Mutating a minibinder against an Alicyclobacillus universal stress protein

The starting design was a 65-residue minibinder modelled against a nucleotide-binding universal stress protein of the UspA family from Alicyclobacillus. Every complex was computed, so all binding outcomes are predictions rather than measurements.

Target sequence: MKKIVLATDGSPSAHKAADMVNHLCSAWPDTEVVAVYVSPELPYPYAMSLEDYRREENLYALDVRQDLMQHLTPAVRPSVTFRHMFGDPCRCICEVAEEETADVVVMGSNGKGVLDRLLMGSVSRGVVDRSKVPVLVVRAS

Starting design: MEKVEEIAGLKVKLRKEGDVYYVGIEDINPEKSKMPIPGLLIRAYSLEDAEALKNMVVEEFKKAN

Co-folded model of the target and the binder:
């Protein structure tokens, strides 16, 4: 285990995924973590300019990063790189995992279960169906 | 084929669909675990990768409990 991609959006399910990363890095202390937050291209309010949307999302990404760092242990924090991207979340997460040569993608599920991928949230299901890298989906509840 | 087993207080369900392996892991009795784990789903293109991640989770659970 050398590199983990952690998909996060600051949600309670993302916190459970961060907790799992803490466990993985405890078992594998030299593991690097690339945390990914993806701002969707659409939908955003029609009346909002693209520049205003990007500015707001850039500010929010700082909040997501801060929130994630609070959930990660001090031992893990130095090994974390945070990436903010715009695009389709499923595509972006899978692309980062390939670019980083990750050993695993870790993410939360906003759906009701993880043993049945049809009950997962759309982003986690899309990553599970598409990723060429092993995926670990963590149940929020 | 689907395989279900219980290891160290975890329910582990291995399933193959085409060329993809799925491993579901759940804490059987989280109320009794010192550090319970949430439900997990592993998806991998090889049995070797699926088993390696599963074994790591099982071993960390044993250490914590």
């Amino acid at each position: 285990m050398k590199k983990i991609v952690l998909a996060t959006d600051g949600s309670p399910s993302a916190h459970k995924a961060a907790d799992m990363v803490n466990h993985l890095c405890s078992a594998w202390p030299d593991t690097e973590v690339v945390a990914v937050y993806v701002s969707p291209e659409l939908p955003y309010p029609y009346a909002m300019s693209l520049e205003d949307y990007r500015r707001e999302e850039n500010l929010y990404a700082l909040d997501v990063r801060q929130d994630l760092m609070q959930h990660l242990t001090p031992a893990v924090r130095p090994s974390v790189t945070f990436r903010h991207m715009f695009g389709d979340p499923c595509r972006c997460i899978c692309e980062v995992a390939e670019e980083e040569t990750a050993d695993v993608v870790v993410m939360g599920s906003n759906g009701k279960g993880v043993l049945d991928r049809l009950l997962m949230g759309s982003v986690s299901r899309g990553v599970v169906d598409r990723s060429k890298v092993p995926v670990l989906v963590v149940r929020a509840s | 084929m689907e395989k279900v087993e219980e290891i160290a207080g975890l329910k582990v369900k291995l399933r193959k669909e085409g060329d993809v392996y799925y491993v579901g892991i759940e804490d059987i009795n989280p109320e009794k675990s010192k550090m319970p784990i949430p439900g997990l789903l592993i998806r991998a293109y090889s049995l070797e990768d699926a088993e390696a991640l599963k074994n790591m989770v099982v071993e960390e659970f044993k250490k914590a409990n």

The binder's fourth strand lay along the target's last strand, with binder G39, L41 and R43 forming backbone hydrogen bonds to target R139, V137 and V135, respectively. The binder's helix rested against target M1, L24, A27, W28, V104 and P134, and a binder loop reached target H23. Each round mutated the best design so far, called the parent.

Round 1. M35W replaced a binder loop methionine that rested on target H23. The variant was predicted to bind far better and became the parent. The tryptophan kept H23 and added target M20, suggesting that its broad ring covered this helix face more fully than a slender methionine.

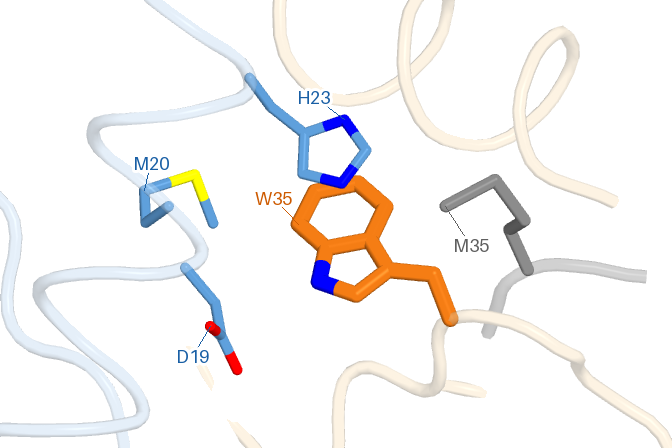
M35W beside target D19, M20 and H23, with the old side chain gray, the new one orange and target residues blue. Here and below, any dashes link polar atoms that lie close in one sampled model; the description keeps to bonds found in a majority of the models.

Round 2. P38Y changed a loop proline that touched target S141 and made a backbone hydrogen bond to target R139. Predicted binding improved, and the mutation was carried forward. Tyrosine retained both contacts and also reached target A140, so fuller packing against the target's tail may have helped.

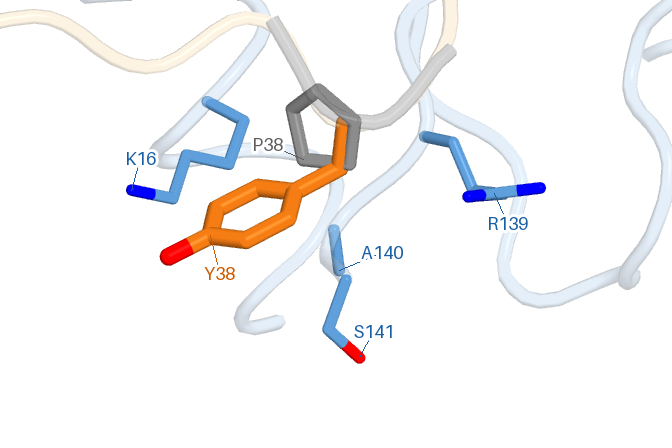
P38Y with target K16, R139, A140 and S141.

Round 3. L40M altered a fourth-strand leucine nestled against target M20, L136 and V138. This design was predicted to bind worse and was dropped. Methionine met the same partners, while elsewhere the binder gained contacts with target V104 and M20 and lost those with V114 and A27. Branched leucine may have fitted the hydrophobic patch better than a more flexible chain.

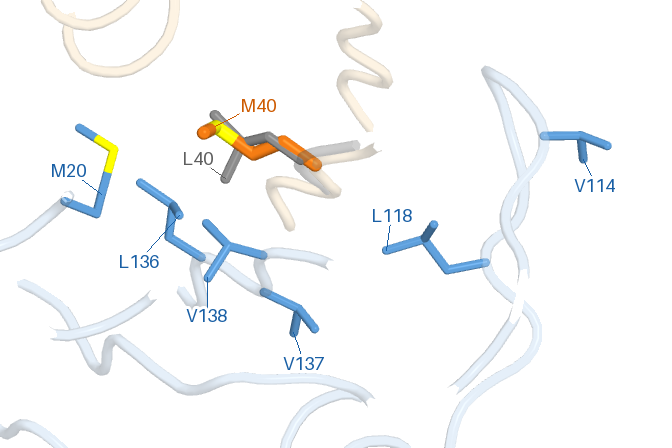
L40M among target M20, L136 and V138.

Round 4. L41I exchanged the strand leucine that lay against target V114 and M120 and paired with the backbone of V137. The prediction was for worse binding, so the parent stayed. Isoleucine preserved the backbone bond but lost both side-chain contacts, probably because branching nearer the backbone shortened its reach.

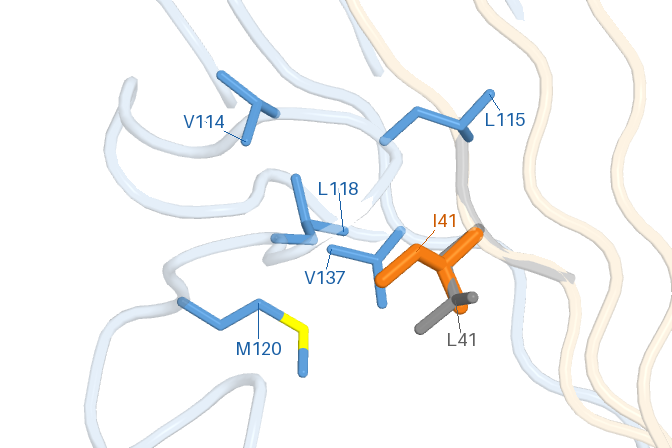
L41I near target V114, M120 and V137.

Round 5. A52E put glutamate at a binder helix position with no lasting target contact. Predicted binding was essentially unchanged, and the mutation was not kept. The longer side chain reached target W28, a contact that apparently brought little net benefit.

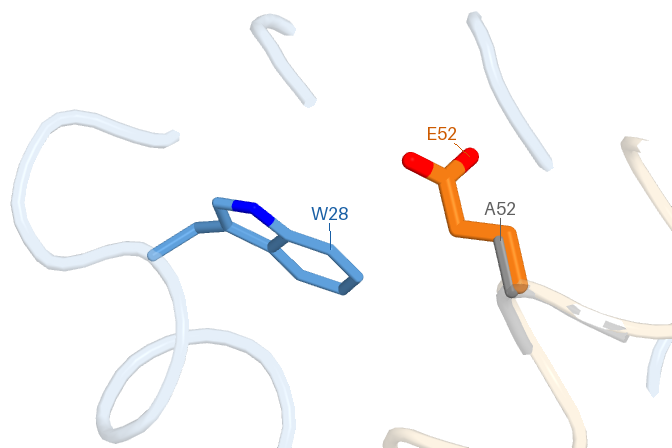
A52E beside target W28.

Round 6. Y38V replaced the tyrosine that touched target A140 and S141 and bonded through its backbone to R139. The variant was predicted to bind far worse and was discarded. Valine held R139 and S141 but lost A140. That loss may have contributed, although it hardly explained so large a drop.

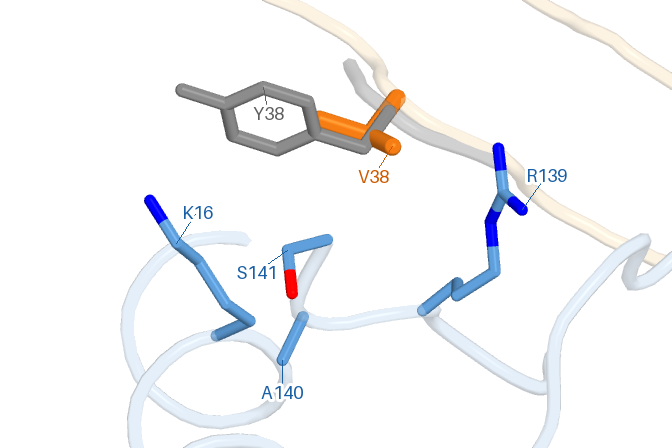
Y38V with target K16, R139, A140 and S141.

Round 7. E26Q removed the charge from a third-strand residue that grazed target R139. The design was predicted to bind about as well as the parent, which was retained. Glutamine likewise only brushed R139. Binder Y38 lost its bond to R139 and binder L41 left target V114, apparently at little cost.

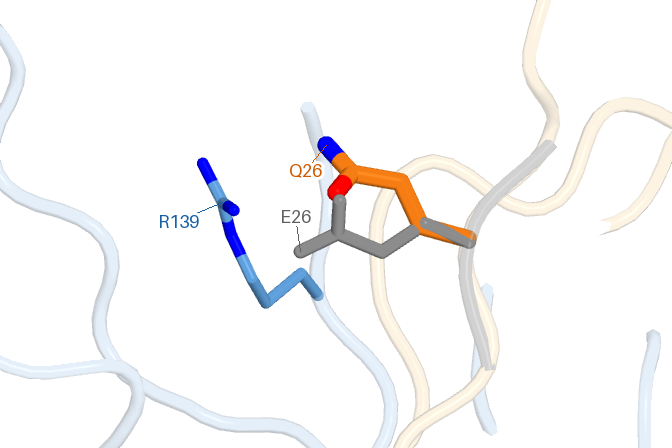
E26Q next to target R139.

Round 8. P36S, L40M and A52E were made together. Binder P36 and A52 had no steady partners, whereas L40 sat against target M20, L136 and V138. Predicted binding was far worse, and the set was dropped. No reliable pose emerged. L40M had been unfavorable alone, but its share of this larger loss could not be separated.

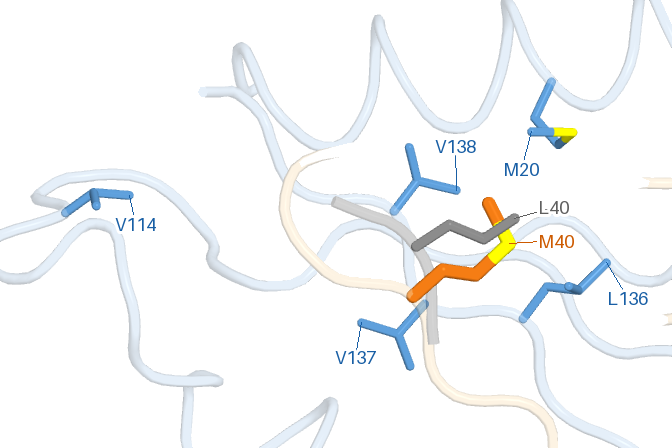
L40M amid target M20, V114, L136 and V138.

Round 9. D49F placed an aromatic ring where a helix aspartate had lightly touched target P134. The variant was predicted to bind far worse, leaving the parent in place. Its position on the target was uncertain, so contacts offered no explanation. The ring may have been too bulky for this spot.

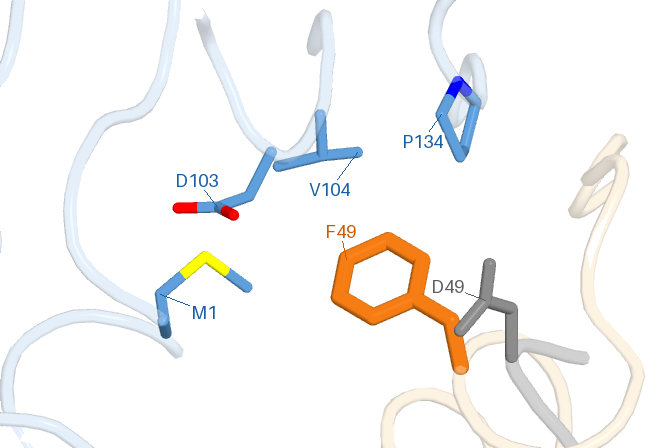
D49F near target M1, D103, V104 and P134.

Round 10. E60T shortened a helix glutamate that lay against target H23 and A27. Worse binding was predicted, and glutamate stayed. Threonine kept only H23. Elsewhere the binder picked up contacts with target V104 and M1, while binder Y38 lost target R139 and A140 and binder I42 lost target L136. The shorter side chain probably could not span the same stretch of target helix.

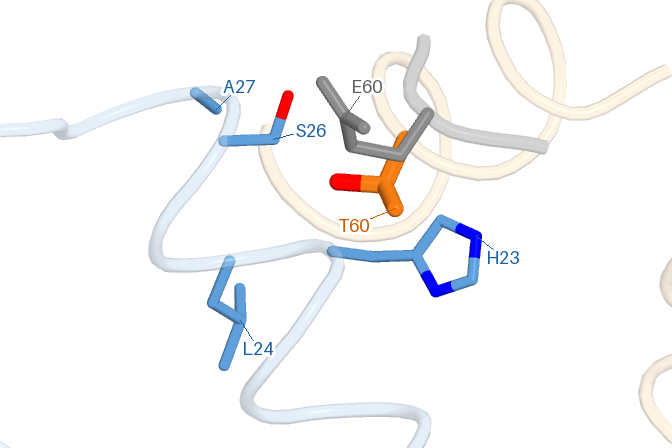
E60T against target H23, L24, S26 and A27.

Round 11. L40K introduced a charge where leucine met target M20, L136 and V138. The mutation was predicted to make binding far worse and was rejected. The binder could not be placed with confidence, plausibly because burying lysine among nonpolar side chains is costly.

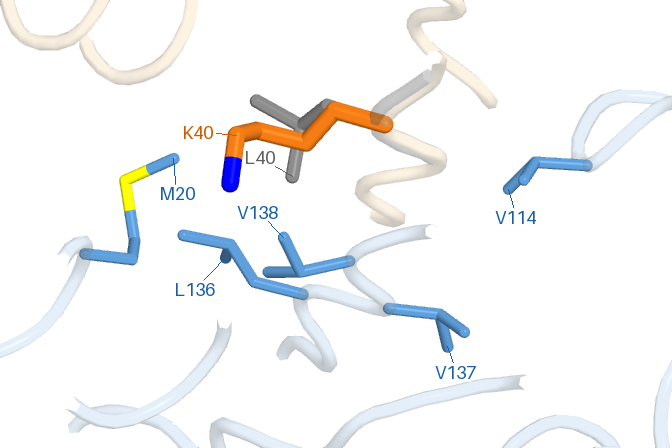
L40K laid onto the parent's pose, with target M20, L136 and V138.

Round 12. E26S, A44S and L53E changed residues that, respectively, skimmed target R139, rested on P134 and contacted L136. Together they were predicted to bind far worse, and none was kept. The modelled complex was unreliable. A charge facing hydrophobic L136 was a likely cause, though it was not tested alone.

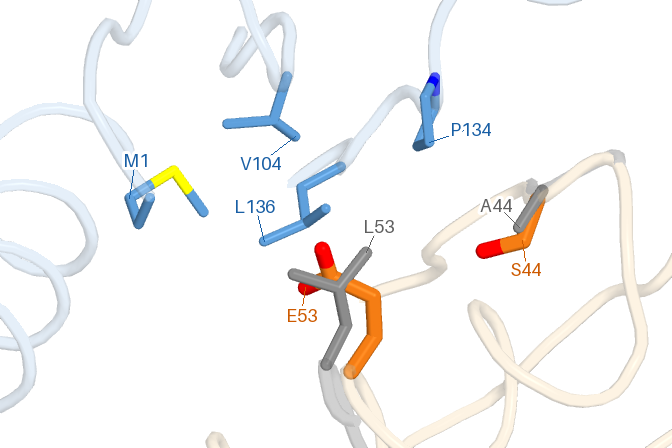
L53E and A44S overlaid on the parent's pose, with target M1, V104, P134 and L136.

Round 13. E60F substituted phenylalanine for the glutamate on target H23 and A27. Predicted binding became far worse, so the parent stood. There was no dependable pose to inspect. Taken with E60T, the result suggested that this site suited a long, flexible, polar side chain.

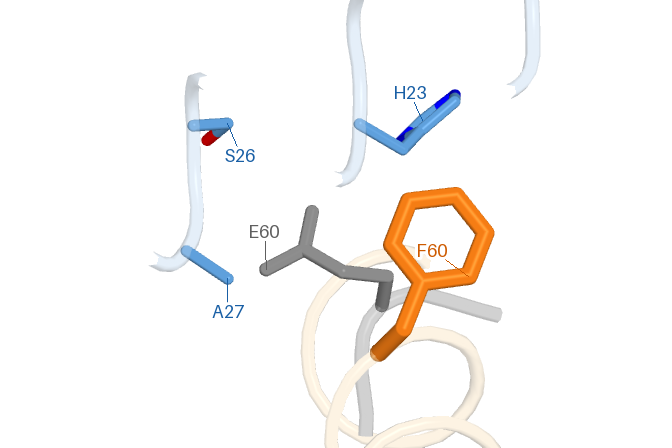
E60F placed on the parent's pose, beside target H23, S26 and A27.

Round 14. G39Q, L53M and E60D altered the glycine paired with target R139, the leucine on target L136 and the glutamate on target H23 and A27. The combination was predicted to bind far worse and was set aside. Its binding geometry was unresolved. Losing glycine's backbone freedom or glutamate's reach could have mattered, but no mutation was isolated.

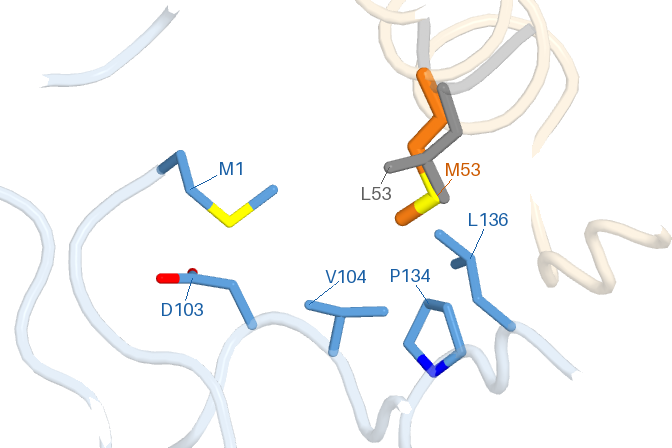
L53M among target M1, V104, P134 and L136.

Round 15. I42Q put a polar amide in place of a fourth-strand isoleucine touching target L136. Far worse binding was predicted, and isoleucine was retained. The variant had no trustworthy placement. Glutamine may have disrupted nonpolar packing beside the paired strands.

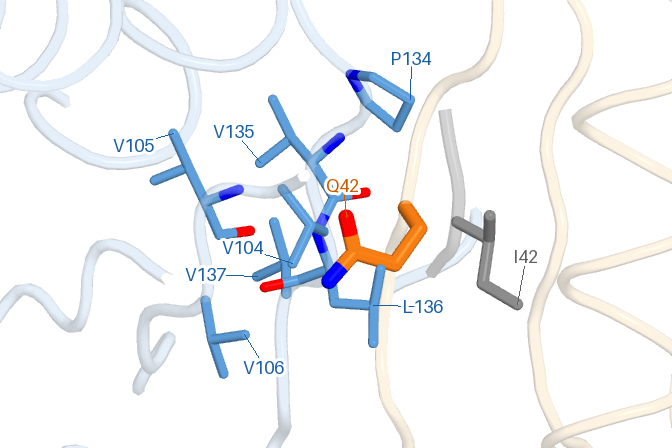
I42Q superimposed on the parent's pose, near target V104, P134 and L136.

Round 16. L41K, R43K and V57A were combined. Binder L41 had contacted target V114, M120 and V137, R43 had hydrogen-bonded to the backbones of target V128 and V135, and V57 had grazed target M20. The design was predicted to bind far worse and was not carried forward. Its contacts could not be read reliably. Lysine may have replaced either leucine's packing or arginine's hydrogen bonding poorly.

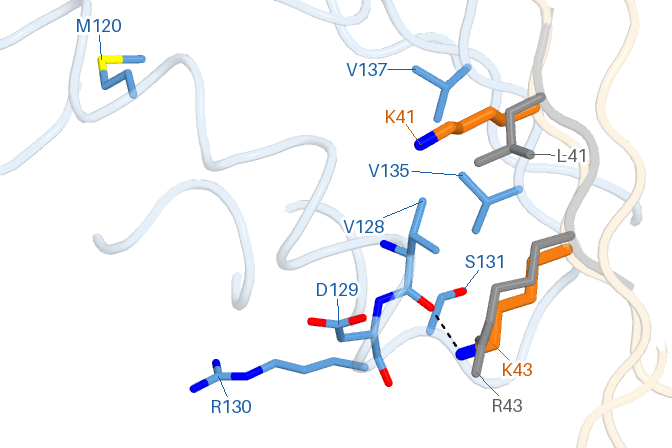
R43K and L41K with target M120, V128, V135 and V137.

Round 17. P36S, Y38P and A50V changed two residues without steady target contacts and restored proline where tyrosine had met target R139, A140 and S141. This variant was predicted to bind better and became the parent. S36 brushed target K16, V50 had no lasting partner, and P38 held all of tyrosine's contacts, including A140. The binder's helix gained contacts with target V104, M1 and M20, while binder L41, I42 and M56 lost target V114, L136 and L24, respectively. The binder may have settled differently, but no single mutation could be credited.

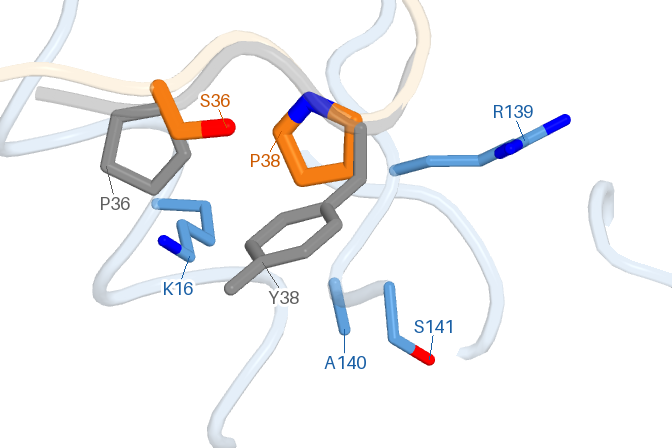
Y38P and P36S with target K16, R139, A140 and S141.

Round 18. L53T replaced the helix leucine that now rested on target V104. The variant was predicted to bind far worse and was dropped. Threonine only skimmed target L136. Binder V57 left target M20 and binder E60 lost a hydrogen bond to target S26, although binder M56 regained target L24. The small polar residue probably left the hydrophobic patch underfilled.

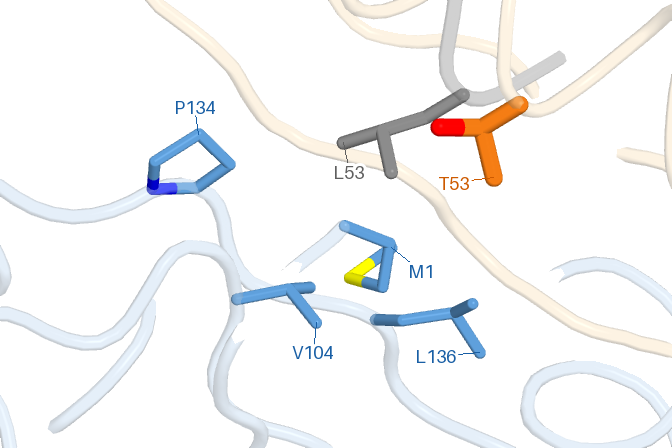
L53T near target M1, V104, P134 and L136.

The best design overall came from round 17. It differed from the start by M35W, P36S and A50V and was predicted to bind far better, with a confidently modelled interface.

Final design: MEKVEEIAGLKVKLRKEGDVYYVGIEDINPEKSKWSIPGLLIRAYSLEDVEALKNMVVEEFKKAN

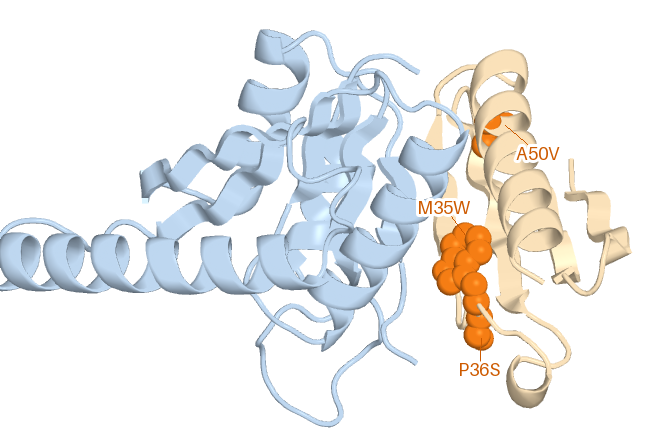
The final complex, with the target pale blue, the binder pale orange and side chains that differ from the start as orange spheres.

The predictions favored a binder that paired its backbone with target V135, V137 and R139 and covered the nonpolar surfaces alongside. On the binder's strand, that meant leucine at 40 for target M20, L136 and V138, leucine at 41 for target M120, and hydrophobic isoleucine at 42. Binder G39 and R43 shared in the pairing but were never mutated alone. The loop did best with a large aromatic at 35 over target M20 and H23, and with a residue at 38 that reached target A140, either tyrosine or proline in its final setting. The helix favored leucine at 53 against target V104 and glutamate at 60 beside target H23, S26 and A27. The predictions argued against charged or polar side chains at binder 40, 42 and 53, phenylalanine at 49 or 60, threonine at 60 and valine at 38, and even against the conservative swaps L40M and L41I.